# An antibody against a strand and loop of a YcgL domain

The surface that this antibody covered on its target, a YcgL domain-containing protein, ran along a strand and into the following loop. The strand offered backbone groups and hydrophobic side chains, while the loop carried acidic residues followed by two closely spaced prolines.

Target sequence: MLVHIFRGPGRVFGFTADAAAANLPAKFSPWVPFKSVELNRDEPTPGVDPAACLDDIEKHGFHITDAHVRITDTVV

Starting antibody Fv: VH: QVQLVQSGAEVKKPGSSVKVSCKASGYNFSIRTMNWVRQAPGQGLEYLGIIWPEFGFTNYNEKFKGRVTITADKSTSTAYMELSSLRSEDTAVYYCARYGSSKSEGGYGLAVWGQGTMVTVSS VL: DVVMTQSPLSLPVTLGQPASISCRSSQSLLYSDGKNRLYWFQQRPGQSPRRLIYQGSNRVSGVPDRFSGSGSGTDFTLKISRVEAEDVGVYYCMQRSGNLYTFGQGTKLEIK

Folding the sequences together gives this model.
Amino acid sequence: MLVHIFRGPGRVFGFTADAAAANLPAKFSPWVPFKSVELNRDEPTPGVDPAACLDDIEKHGFHITDAHVRITDTVV
Amino acid sequence: QVQLVQSGAEVKKPGSSVKVSCKASGYNFSIRTMNWVRQAPGQGLEYLGIIWPEFGFTNYNEKFKGRVTITADKSTSTAYMELSSLRSEDTAVYYCARYGSSKSEGGYGLAVWGQGTMVTVSS
Amino acid sequence: DVVMTQSPLSLPVTLGQPASISCRSSQSLLYSDGKNRLYWFQQRPGQSPRRLIYQGSNRVSGVPDRFSGSGSGTDFTLKISRVEAEDVGVYYCMQRSGNLYTFGQGTKLEIK
């Protein structure tokens, strides 16, 4: 799945399939475009749990991380 | 056509380092993870680690902690694996392998492999 | 750490006969999406590994239909319905967990 990543305030990141980020929570506005990546549940991906991210996008329309938990969360 | 072409064979002394390159072509290098695997003569496959070239994020097999460094150069579509403090037991063929993401790539998992790079560590 | 155990480690087979290779994982490979993160590879003498099966049972495009994968959770099997001379080599199972892969020890298939 192509996933668009947006940077919020501080170390908050939003993940969505919507390139315009229309569905990201307004409480972390403004959302600034950061990168777009292809995520796959099978592909080991340093810095993000792709299964949890894609599950949230399917269920809630987006996935939010904080940098303390966040893109590096899968690193032990 | 997706291809991974590795650097040539190397002979190294114990205590030195080796840096093996893996040049990718036929796809967008940054959007797929690149993996490194080795195989000692007569032995099985052993996983070394992974890089996500878009961000430069890595994870390593704990066995090689502190000795392996995996990097990527997006401008040349080339991944690198460096192994330091070489020992005789590090003699192996080193492979790069890329994740496959679709049915056109033959399904999921490590779809494309480099030709391998023989690294010989001897006195 | 996930441990992958293959059996047998050596498998002599008569041409045209079936072969069966077992792979056992120390942890379940069945994910919440209902798919097993288990893969089978073939390595012919002098060659790089070649992927045969993904997600436990799906044959990779271009792999002959005499190869099949089955099993779920912790126990998996690769079967070759009729062994041909070109099938000589070492077969590996591989699991995916977290951000790393783990291989089994390999099974050397030989024609007797």
């Amino acid at each position: 799945m192509l996933v668009h990543i947006f940077r919020g305030p501080g170390r908050v990141f939003g993940f969505t399939a919507d390139a315009a980020a229309a569905n990201l929570p307004a409480k972390f506005s403004p959302w600034v475009p950061f990168k777009s990546v292809e995520l796959n549940r099978d592909e080991p991906t340093p810095g993000v749990d792709p299964a949890a991210c894609l599950d949230d996008i399917e269920k809630h329309g987006f996935h939010i991380t904080d940098a303390h938990v966040r893109i590096t969360d899968t690193v032990v | 056509q997706v291809q991974l072409v590795q650097s040539g064979a190397e002979v190294k002394k114990p205590g030195s380092s080796v840096k093996v390159s893996c040049k990718a072509s036929g796809y967008n290098f940054s959007i797929r993870t690149m993996n490194w695997v080795r195989q000692a003569p007569g032995q099985g496959l052993e996983y070394l680690g992974i890089i996500w070239p878009e961000f430069g994020f890595t994870n390593y097999n704990e066995k090689f902690k502190g000795r392996v460094t995996i990097t990527a150069d997006k401008s040349t579509s080339t991944a690198y694996m460096e192994l330091s403090s070489l020992r005789s037991e590090d003699t192996a063929v080193y492979y790069c392998a890329r994740y496959g993401s679709s049915k056109s790539e033959g399904g999921y998992g490590l779809a494309v492999w480099g030709q391998g790079t023989m690294v010989t560590v001897s006195s | 750490d996930v441990v992958m155990t293959q059996s047998p480690l050596s498998l002599p087979v008569t041409l045209g006969q079936p072969a069966s290779i077992s792979c056992r994982s120390s942890q379940s490979l069945l994910y919440s999406d209902g798919k097993n993160r288990l893969y089978w590879f073939q390595q012919r003498p002098g060659q790089s590994p070649r992927r045969l099966i993904y997600q436990g049972s799906n044959r990779v495009s271009g792999v002959p239909d005499r190869f099949s994968g089955s099993g779920s959770g912790t126990d998996f099997t690769l079967k070759i319905s009729r062994v041909e001379a070109e099938d000589v080599g070492v077969y590996y199972c591989m699991q995916r967990s977290g951000n790393l892969y783990t291989f089994g020890q390999g099974t050397k298939l030989e024609i007797k």

Residues are numbered sequentially along each chain, not by an antibody convention. All structures and binding effects described here were predicted by computation, and none was measured in an experiment. Each candidate was made from, and compared with, the best design so far, called the template.

## Along the strand and the proline stretch

The first candidate changed heavy-chain arginine 32 to asparagine and light-chain asparagine 99 to isoleucine. The arginine, in CDR-H1, had only grazed target Glu38, Asn40 and Glu43, while the asparagine, in CDR-L3, had hydrogen-bonded to the backbone of target Thr45. The pair was predicted to be very harmful. No reliable complex could be modelled, so the loss of a backbone bond or of positive charge near acidic residues remained only possible causes.

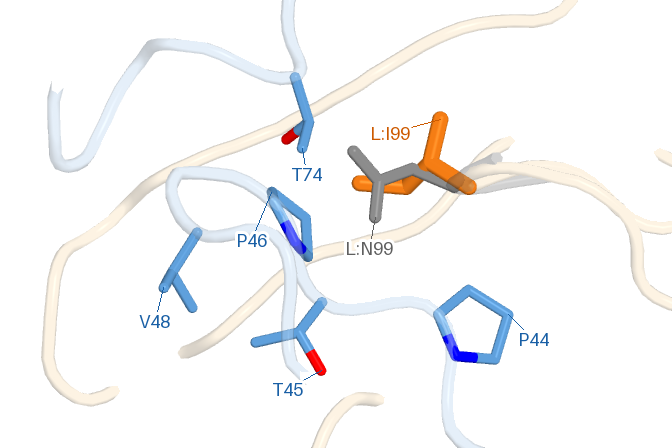
Light-chain asparagine 99 (gray) to isoleucine (orange), overlaid on the template's pose, with target Pro44, Thr45 and Pro46 in blue. Only one of the repeated predictions is pictured each time, with dashes for its possible hydrogen bonds; the text follows the consensus of the predictions, so the two can differ.

Heavy-chain tryptophan 52 to leucine altered a CDR-H2 residue that had rested against target Val37, Leu39, Thr45, Pro46 and Val48. This candidate was predicted to bind far more tightly and became the template. Leucine touched only Val37, but heavy-chain Ile31 and Glu54 gained backbone hydrogen bonds with target Glu38 and Lys35, respectively. The smaller side chain probably let the antibody settle against the strand, outweighing a lost salt bridge to Lys35 and a lost hydrogen bond to target Glu43.

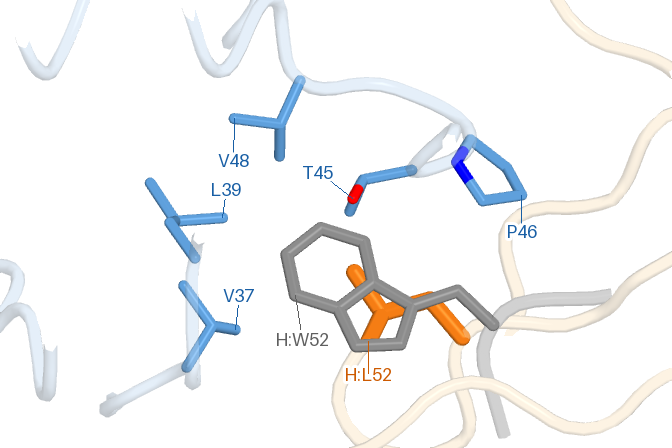
Heavy-chain tryptophan 52 to leucine, with target Val37, Leu39, Thr45, Pro46 and Val48.

Next, heavy-chain phenylalanine 55 to isoleucine accompanied heavy-chain tyrosine 99 to valine. The phenylalanine had contacted target Ile5, Phe34, Lys35, Val37 and Ile71; the tyrosine, in CDR-H3, had hydrogen-bonded to target Asp42 and touched Glu43. The predicted effect was negative. Isoleucine retained only Lys35 and valine only Glu43, suggesting that sparser packing at either site could have been responsible.

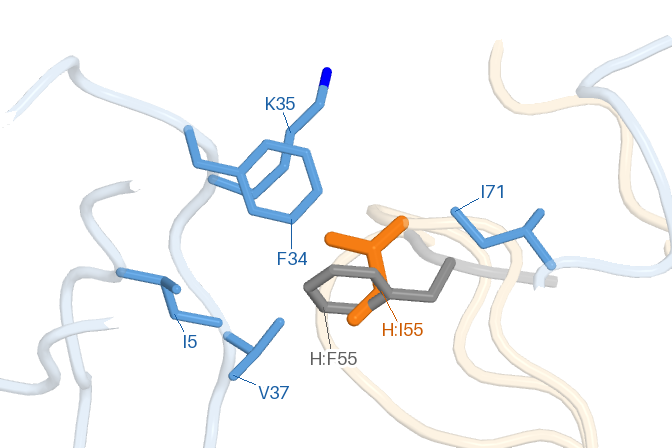
Heavy-chain phenylalanine 55 to isoleucine, with target Ile5, Phe34, Lys35 and Val37.

Another candidate combined heavy-chain isoleucine 31 to asparagine with heavy-chain phenylalanine 57 to isoleucine. The former residue had lain along target Ser36, Val37 and Glu38, the latter against target Pro46, Gly47 and Ile71. It was predicted to bind more weakly. Asparagine kept the backbone bond to Glu38 but packed only against Val37, and the new isoleucine missed Ile71. Either loss of buried surface may have mattered.

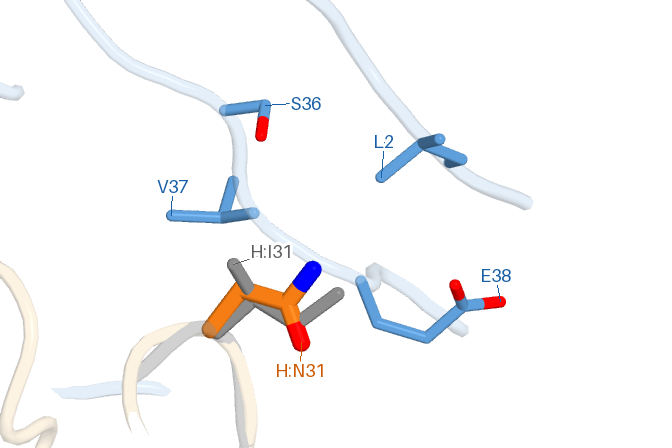
Heavy-chain isoleucine 31 to asparagine, beside target Ser36, Val37 and Glu38.

Heavy-chain phenylalanine 57 to isoleucine, over target Pro46, Gly47 and Ile71, was also paired with heavy-chain glycine 109 to arginine, at the fringe of target Asp42. Here the predicted effect was strongly negative. Arginine formed a salt bridge with Asp42, but heavy-chain Tyr99 lost a hydrogen bond to that residue and heavy-chain Tyr108 lost contact with it. The long side chain may have crowded an already occupied site; the isoleucine again missed Ile71.

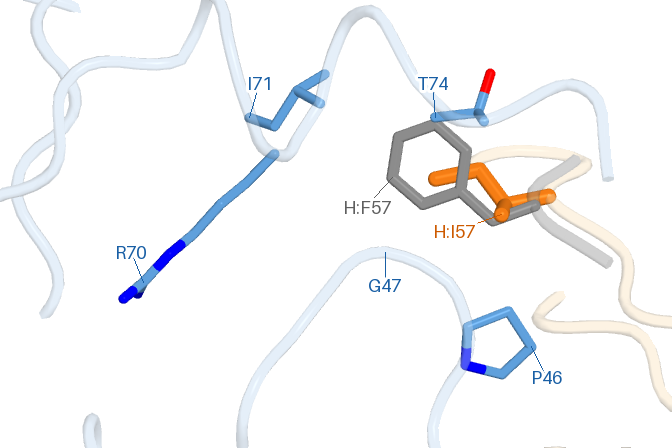
Heavy-chain phenylalanine 57 to isoleucine, near target Pro46, Gly47 and Ile71.

Within CDR-H2, heavy-chain isoleucine 50 to tyrosine came with heavy-chain threonine 58 to tryptophan. The isoleucine had sat against target Pro44 and Pro46, and the threonine had just brushed Pro46. Together the substitutions were predicted to be severely harmful. Excess bulk beside the rigid prolines was a plausible cause, though there was no trustworthy structure to inspect.

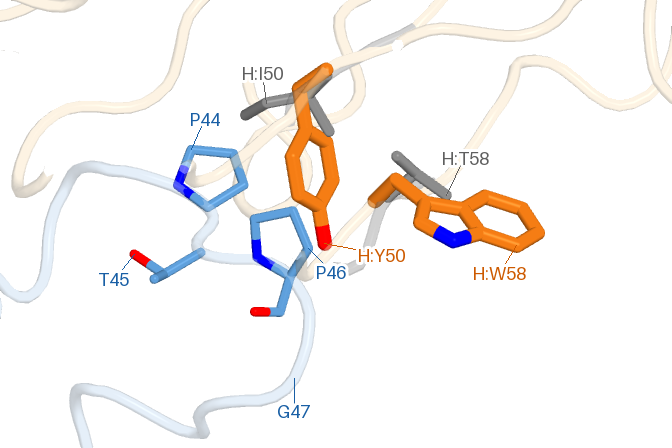
Heavy-chain isoleucine 50 to tyrosine and threonine 58 to tryptophan, overlaid on the template's pose beside target Pro44 through Gly47.

## Where the two chains met the loop

Heavy-chain tyrosine 99 to phenylalanine was tried with light-chain glycine 98 to glutamine. The tyrosine had touched target Glu43 and hydrogen-bonded to both backbone and side chain of Asp42; the glycine had scarcely reached target Pro44. The pair was predicted to be helpful, and both substitutions entered the template. Phenylalanine gave up those bonds but lay against target Asn40, Asp42 and Glu43, while glutamine stayed peripheral. Neighbouring antibody residues gained contacts with target Asn40, Arg41 and Glu43, suggesting a better seated loop, although neither substitution could be credited alone.

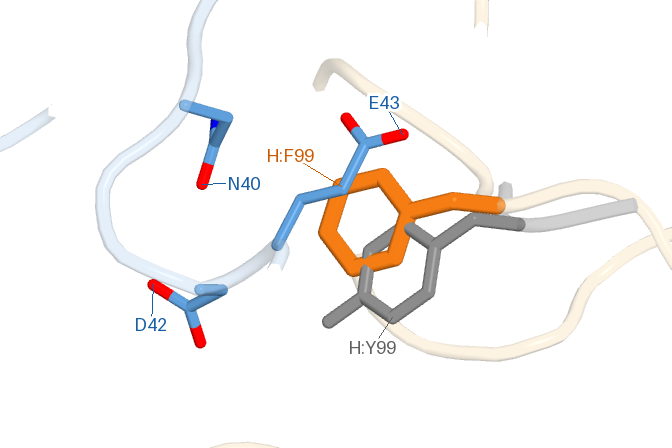
Heavy-chain tyrosine 99 to phenylalanine, with target Asn40, Asp42 and Glu43.

On this template, heavy-chain phenylalanine 57 to isoleucine was joined by light-chain serine 97 to tryptophan. The phenylalanine had covered target Pro46 and Gly47, and the serine had skimmed target Pro44. The candidate was predicted to bind more weakly. Isoleucine kept the ring's contacts, but tryptophan found no lasting partner, and light-chain Arg96 lost its bonds to the target backbone at Arg41 and Glu43. A disturbed CDR-L3 was one possible explanation.

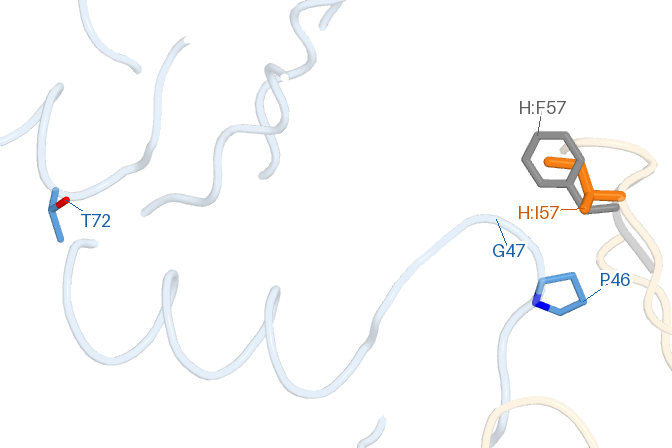
Heavy-chain phenylalanine 57 to isoleucine, with target Pro46, Gly47 and Thr72.

## The CDR-H2 tip and CDR-L3

Heavy-chain glutamate 54 to tryptophan replaced a residue that had touched target Lys35 and made a backbone hydrogen bond with it. The substitution was predicted to be harmful. Tryptophan preserved both interactions and added target Ser36, so the contacts did not explain the result. Removing a negative charge near the lysine may have contributed.

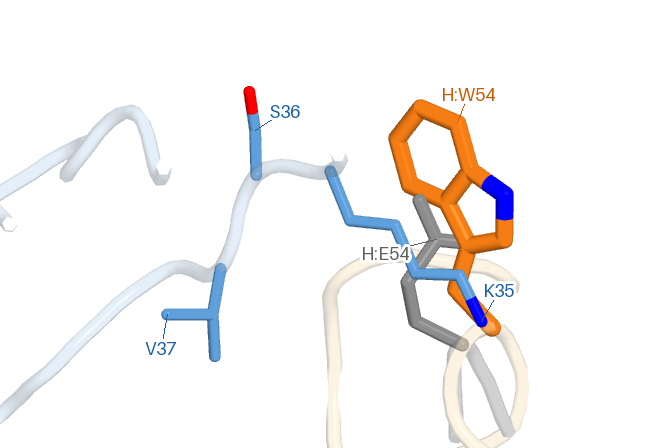
Heavy-chain glutamate 54 to tryptophan, beside target Lys35, Ser36 and Val37.

One position along, heavy-chain phenylalanine 55 to leucine removed a ring that had nestled among target Ile5, Phe34, Lys35 and Val37. This was predicted to be harmless but brought no gain, and the template stood. Leucine kept all those partners except Phe34, apparently enough to satisfy the hydrophobic patch.

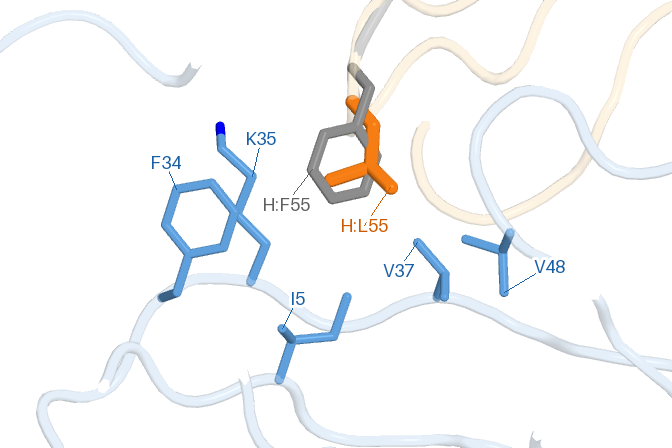
Heavy-chain phenylalanine 55 to leucine, among target Ile5, Phe34, Lys35 and Val37.

The same heavy-chain substitution, phenylalanine 55 to leucine, was then combined with light-chain arginine 96 to serine. The arginine had contacted target Asp42 and Pro44 and bonded to the backbone of Arg41 and Glu43. Predicted to bind more tightly, this candidate became the template. Serine bonded to the Asp42 backbone and still touched Pro44, while heavy-chain Ser101 gained a hydrogen bond to target Asn40. Since leucine alone had been neutral, the gain pointed to serine, whose short side chain perhaps accommodated the loop better.

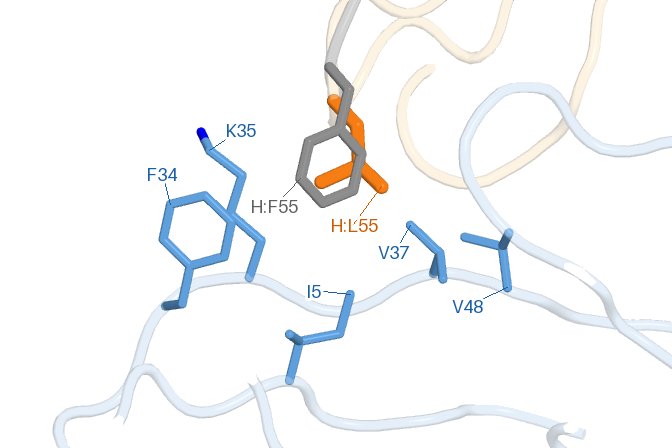
Heavy-chain phenylalanine 55 to leucine, with target Ile5, Phe34, Lys35, Val37 and Val48.

## Across the strand and loop

Heavy-chain leucine 52 to tyrosine and heavy-chain phenylalanine 99 to lysine were introduced together. The leucine had spanned target Val37 and Pro46, and the phenylalanine had leaned on target Asp42 and Glu43. The candidate was predicted to bind much more weakly, and its placement on the target was uncertain. Renewed bulk near Val37 or lost aromatic packing could have been responsible; any attraction between lysine and the acidic loop apparently did not compensate.

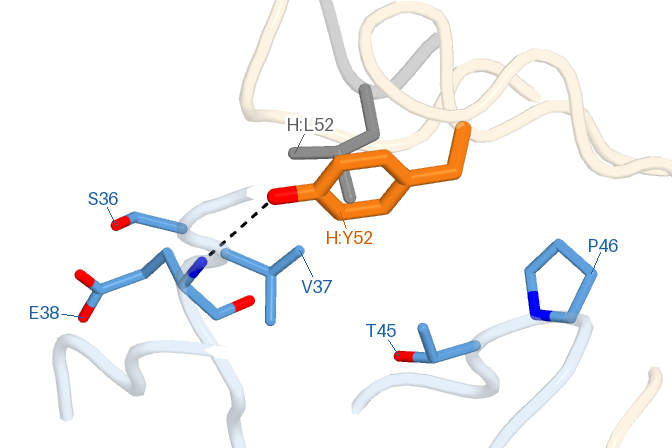
Heavy-chain leucine 52 to tyrosine, overlaid on the template's pose near target Val37, Thr45 and Pro46.

The following candidate carried heavy-chain isoleucine 31 to leucine and light-chain tyrosine 101 to arginine. The isoleucine had contacted target Val37 and Glu38, pairing backbones with the latter, while the tyrosine had rested on target Pro44. The predicted effect was negative. Arginine still reached Pro44, but leucine hardly met the strand, and heavy-chain Ser101 lost target Asn40. The missing hydrogen bonds offered a likely reason, without singling out either substitution.

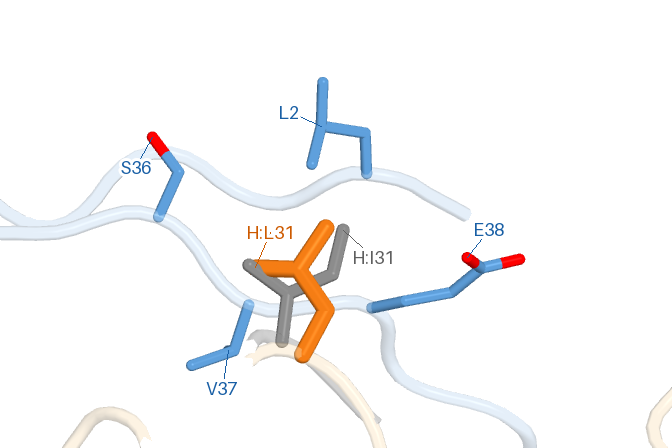
Heavy-chain isoleucine 31 to leucine, beside target Ser36, Val37 and Glu38.

## Around target Asp42 and Pro46

Heavy-chain phenylalanine 99 to tyrosine returned a hydroxyl to the ring lying against target Asp42 and Glu43. The predicted effect was neutral, leaving the template unchanged. Tyrosine kept both contacts and added target Asn40, suggesting that in this setting the ring mattered more than its hydroxyl.

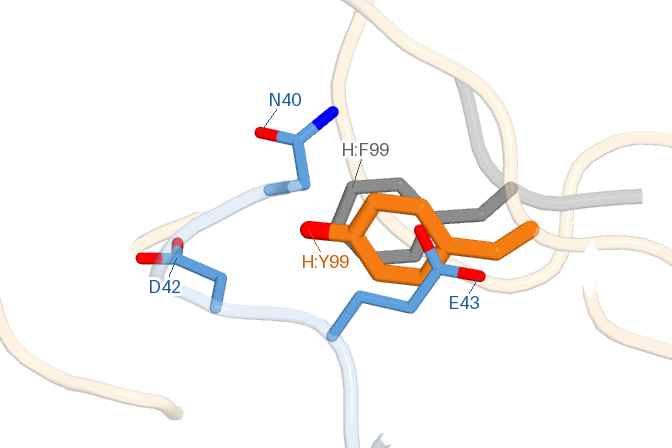
Heavy-chain phenylalanine 99 to tyrosine, with target Asn40, Asp42 and Glu43.

That substitution was repeated alongside heavy-chain phenylalanine 57 to glutamine, at the ring covering target Pro46 and Gly47. The combination was predicted to be harmless, though it was not carried forward. Glutamine maintained both contacts, and tyrosine hydrogen-bonded to target Asp42 as light-chain Gln55 stopped packing there, possibly an even exchange.

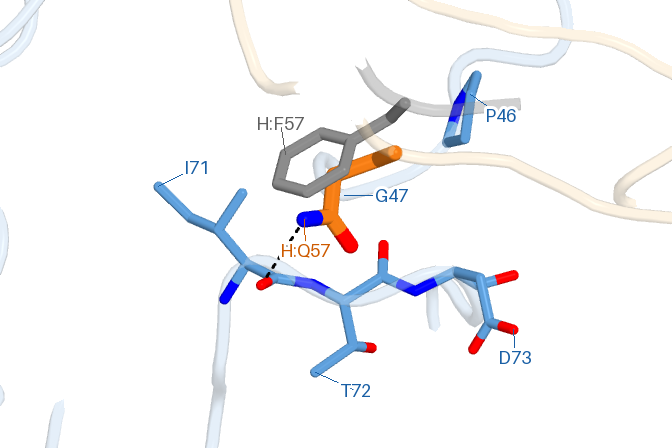
Heavy-chain phenylalanine 57 to glutamine, near target Pro46, Gly47 and Ile71.

Heavy-chain phenylalanine 57 to glutamine was then examined alone, over the same target Pro46 and Gly47. The candidate was predicted to bind about as tightly as the template, which was retained. Both contacts persisted, implying that this position did not require an aromatic ring.

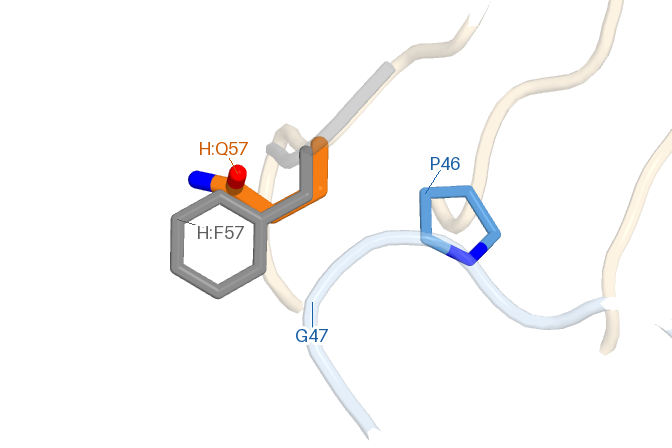
Heavy-chain phenylalanine 57 to glutamine, beside target Pro46 and Gly47.

Heavy-chain phenylalanine 99 to tyrosine, beside target Asp42 and Glu43, was also paired with light-chain arginine 37 to glycine. That CDR-L1 arginine had formed a salt bridge with Asp42. The substitutions were predicted to be harmless, and the template stayed as it was. Although the bridge disappeared, the new tyrosine hydrogen-bonded to Asp42 and light-chain Tyr31 met target Arg41 and Asp42, which may have compensated.

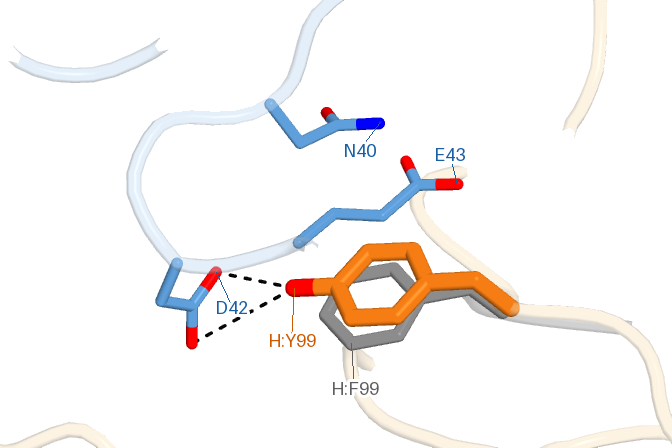
Heavy-chain phenylalanine 99 to tyrosine, next to target Asn40, Asp42 and Glu43.

## The patch around target Ile5 and Val37

Heavy-chain leucine 55 to tyrosine changed the side chain lodged against target Ile5, Lys35 and Val37. It was predicted to be very harmful. Tyrosine touched target Phe34 and Lys35 but lost Ile5 and Val37. Because phenylalanine had matched leucine earlier, the likely difficulty was the hydroxyl, which added length and polarity at a hydrophobic site.

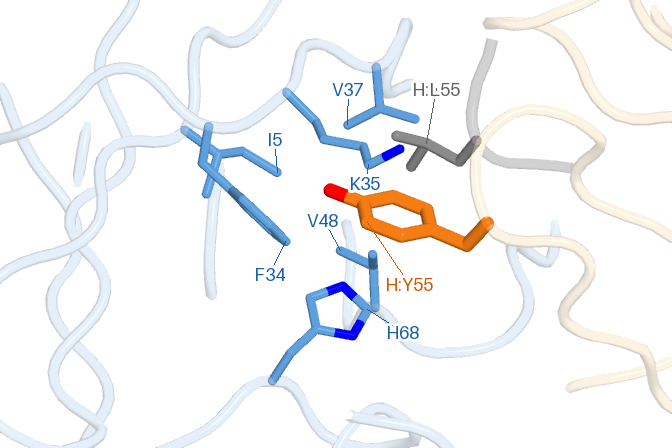
Heavy-chain leucine 55 to tyrosine, among target Ile5, Phe34, Lys35 and Val37.

## The interface as a whole

The best design carried heavy-chain Leu52, Leu55 and Phe99 with light-chain Ser96 and Gln98, and was predicted to bind far more tightly than the starting antibody.

Final sequence: VH: QVQLVQSGAEVKKPGSSVKVSCKASGYNFSIRTMNWVRQAPGQGLEYLGIILPELGFTNYNEKFKGRVTITADKSTSTAYMELSSLRSEDTAVYYCARFGSSKSEGGYGLAVWGQGTMVTVSS VL: DVVMTQSPLSLPVTLGQPASISCRSSQSLLYSDGKNRLYWFQQRPGQSPRRLIYQGSNRVSGVPDRFSGSGSGTDFTLKISRVEAEDVGVYYCMQSSQNLYTFGQGTKLEIK

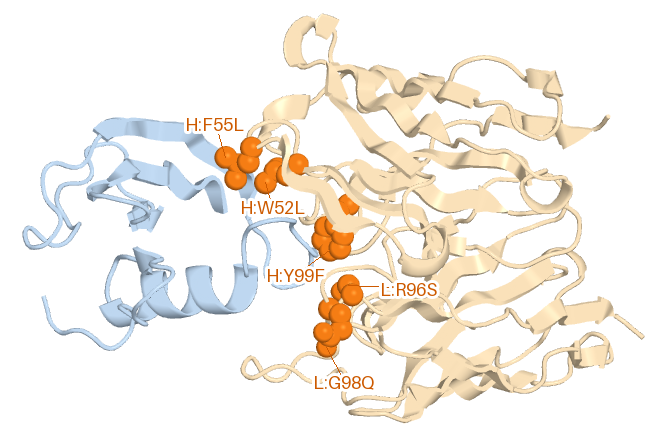
The final complex, with the target pale blue, the antibody pale orange and side chains that differ from the start as orange spheres.

Along the target strand, the predictions favored a close fit with moderately sized hydrophobic side chains. Heavy-chain Ile31 paired backbones with target Glu38, leucine far outdid tryptophan at heavy-chain position 52, and leucine or phenylalanine suited heavy-chain position 55. Beside target Lys35, heavy-chain Glu54 was preferred to tryptophan.

At the target prolines, heavy-chain Ile50 and light-chain Tyr101 supplied packing, while heavy-chain position 57 accepted phenylalanine or glutamine. Around target Asp42 and Glu43, the predictions favored an aromatic ring at heavy-chain position 99 and a small hydrogen-bonding residue at light-chain position 96, amid polar partners such as heavy-chain Thr33 and light-chain Tyr39 and Gln55.

The clearest things to avoid were tryptophan at heavy-chain position 52 and tyrosine at heavy-chain position 55. Every candidate that added arginine or lysine near the acidic loop also fared worse, although each carried a second substitution. On this surface, the predictions favored snug packing and backbone hydrogen bonds over added bulk or positive charge.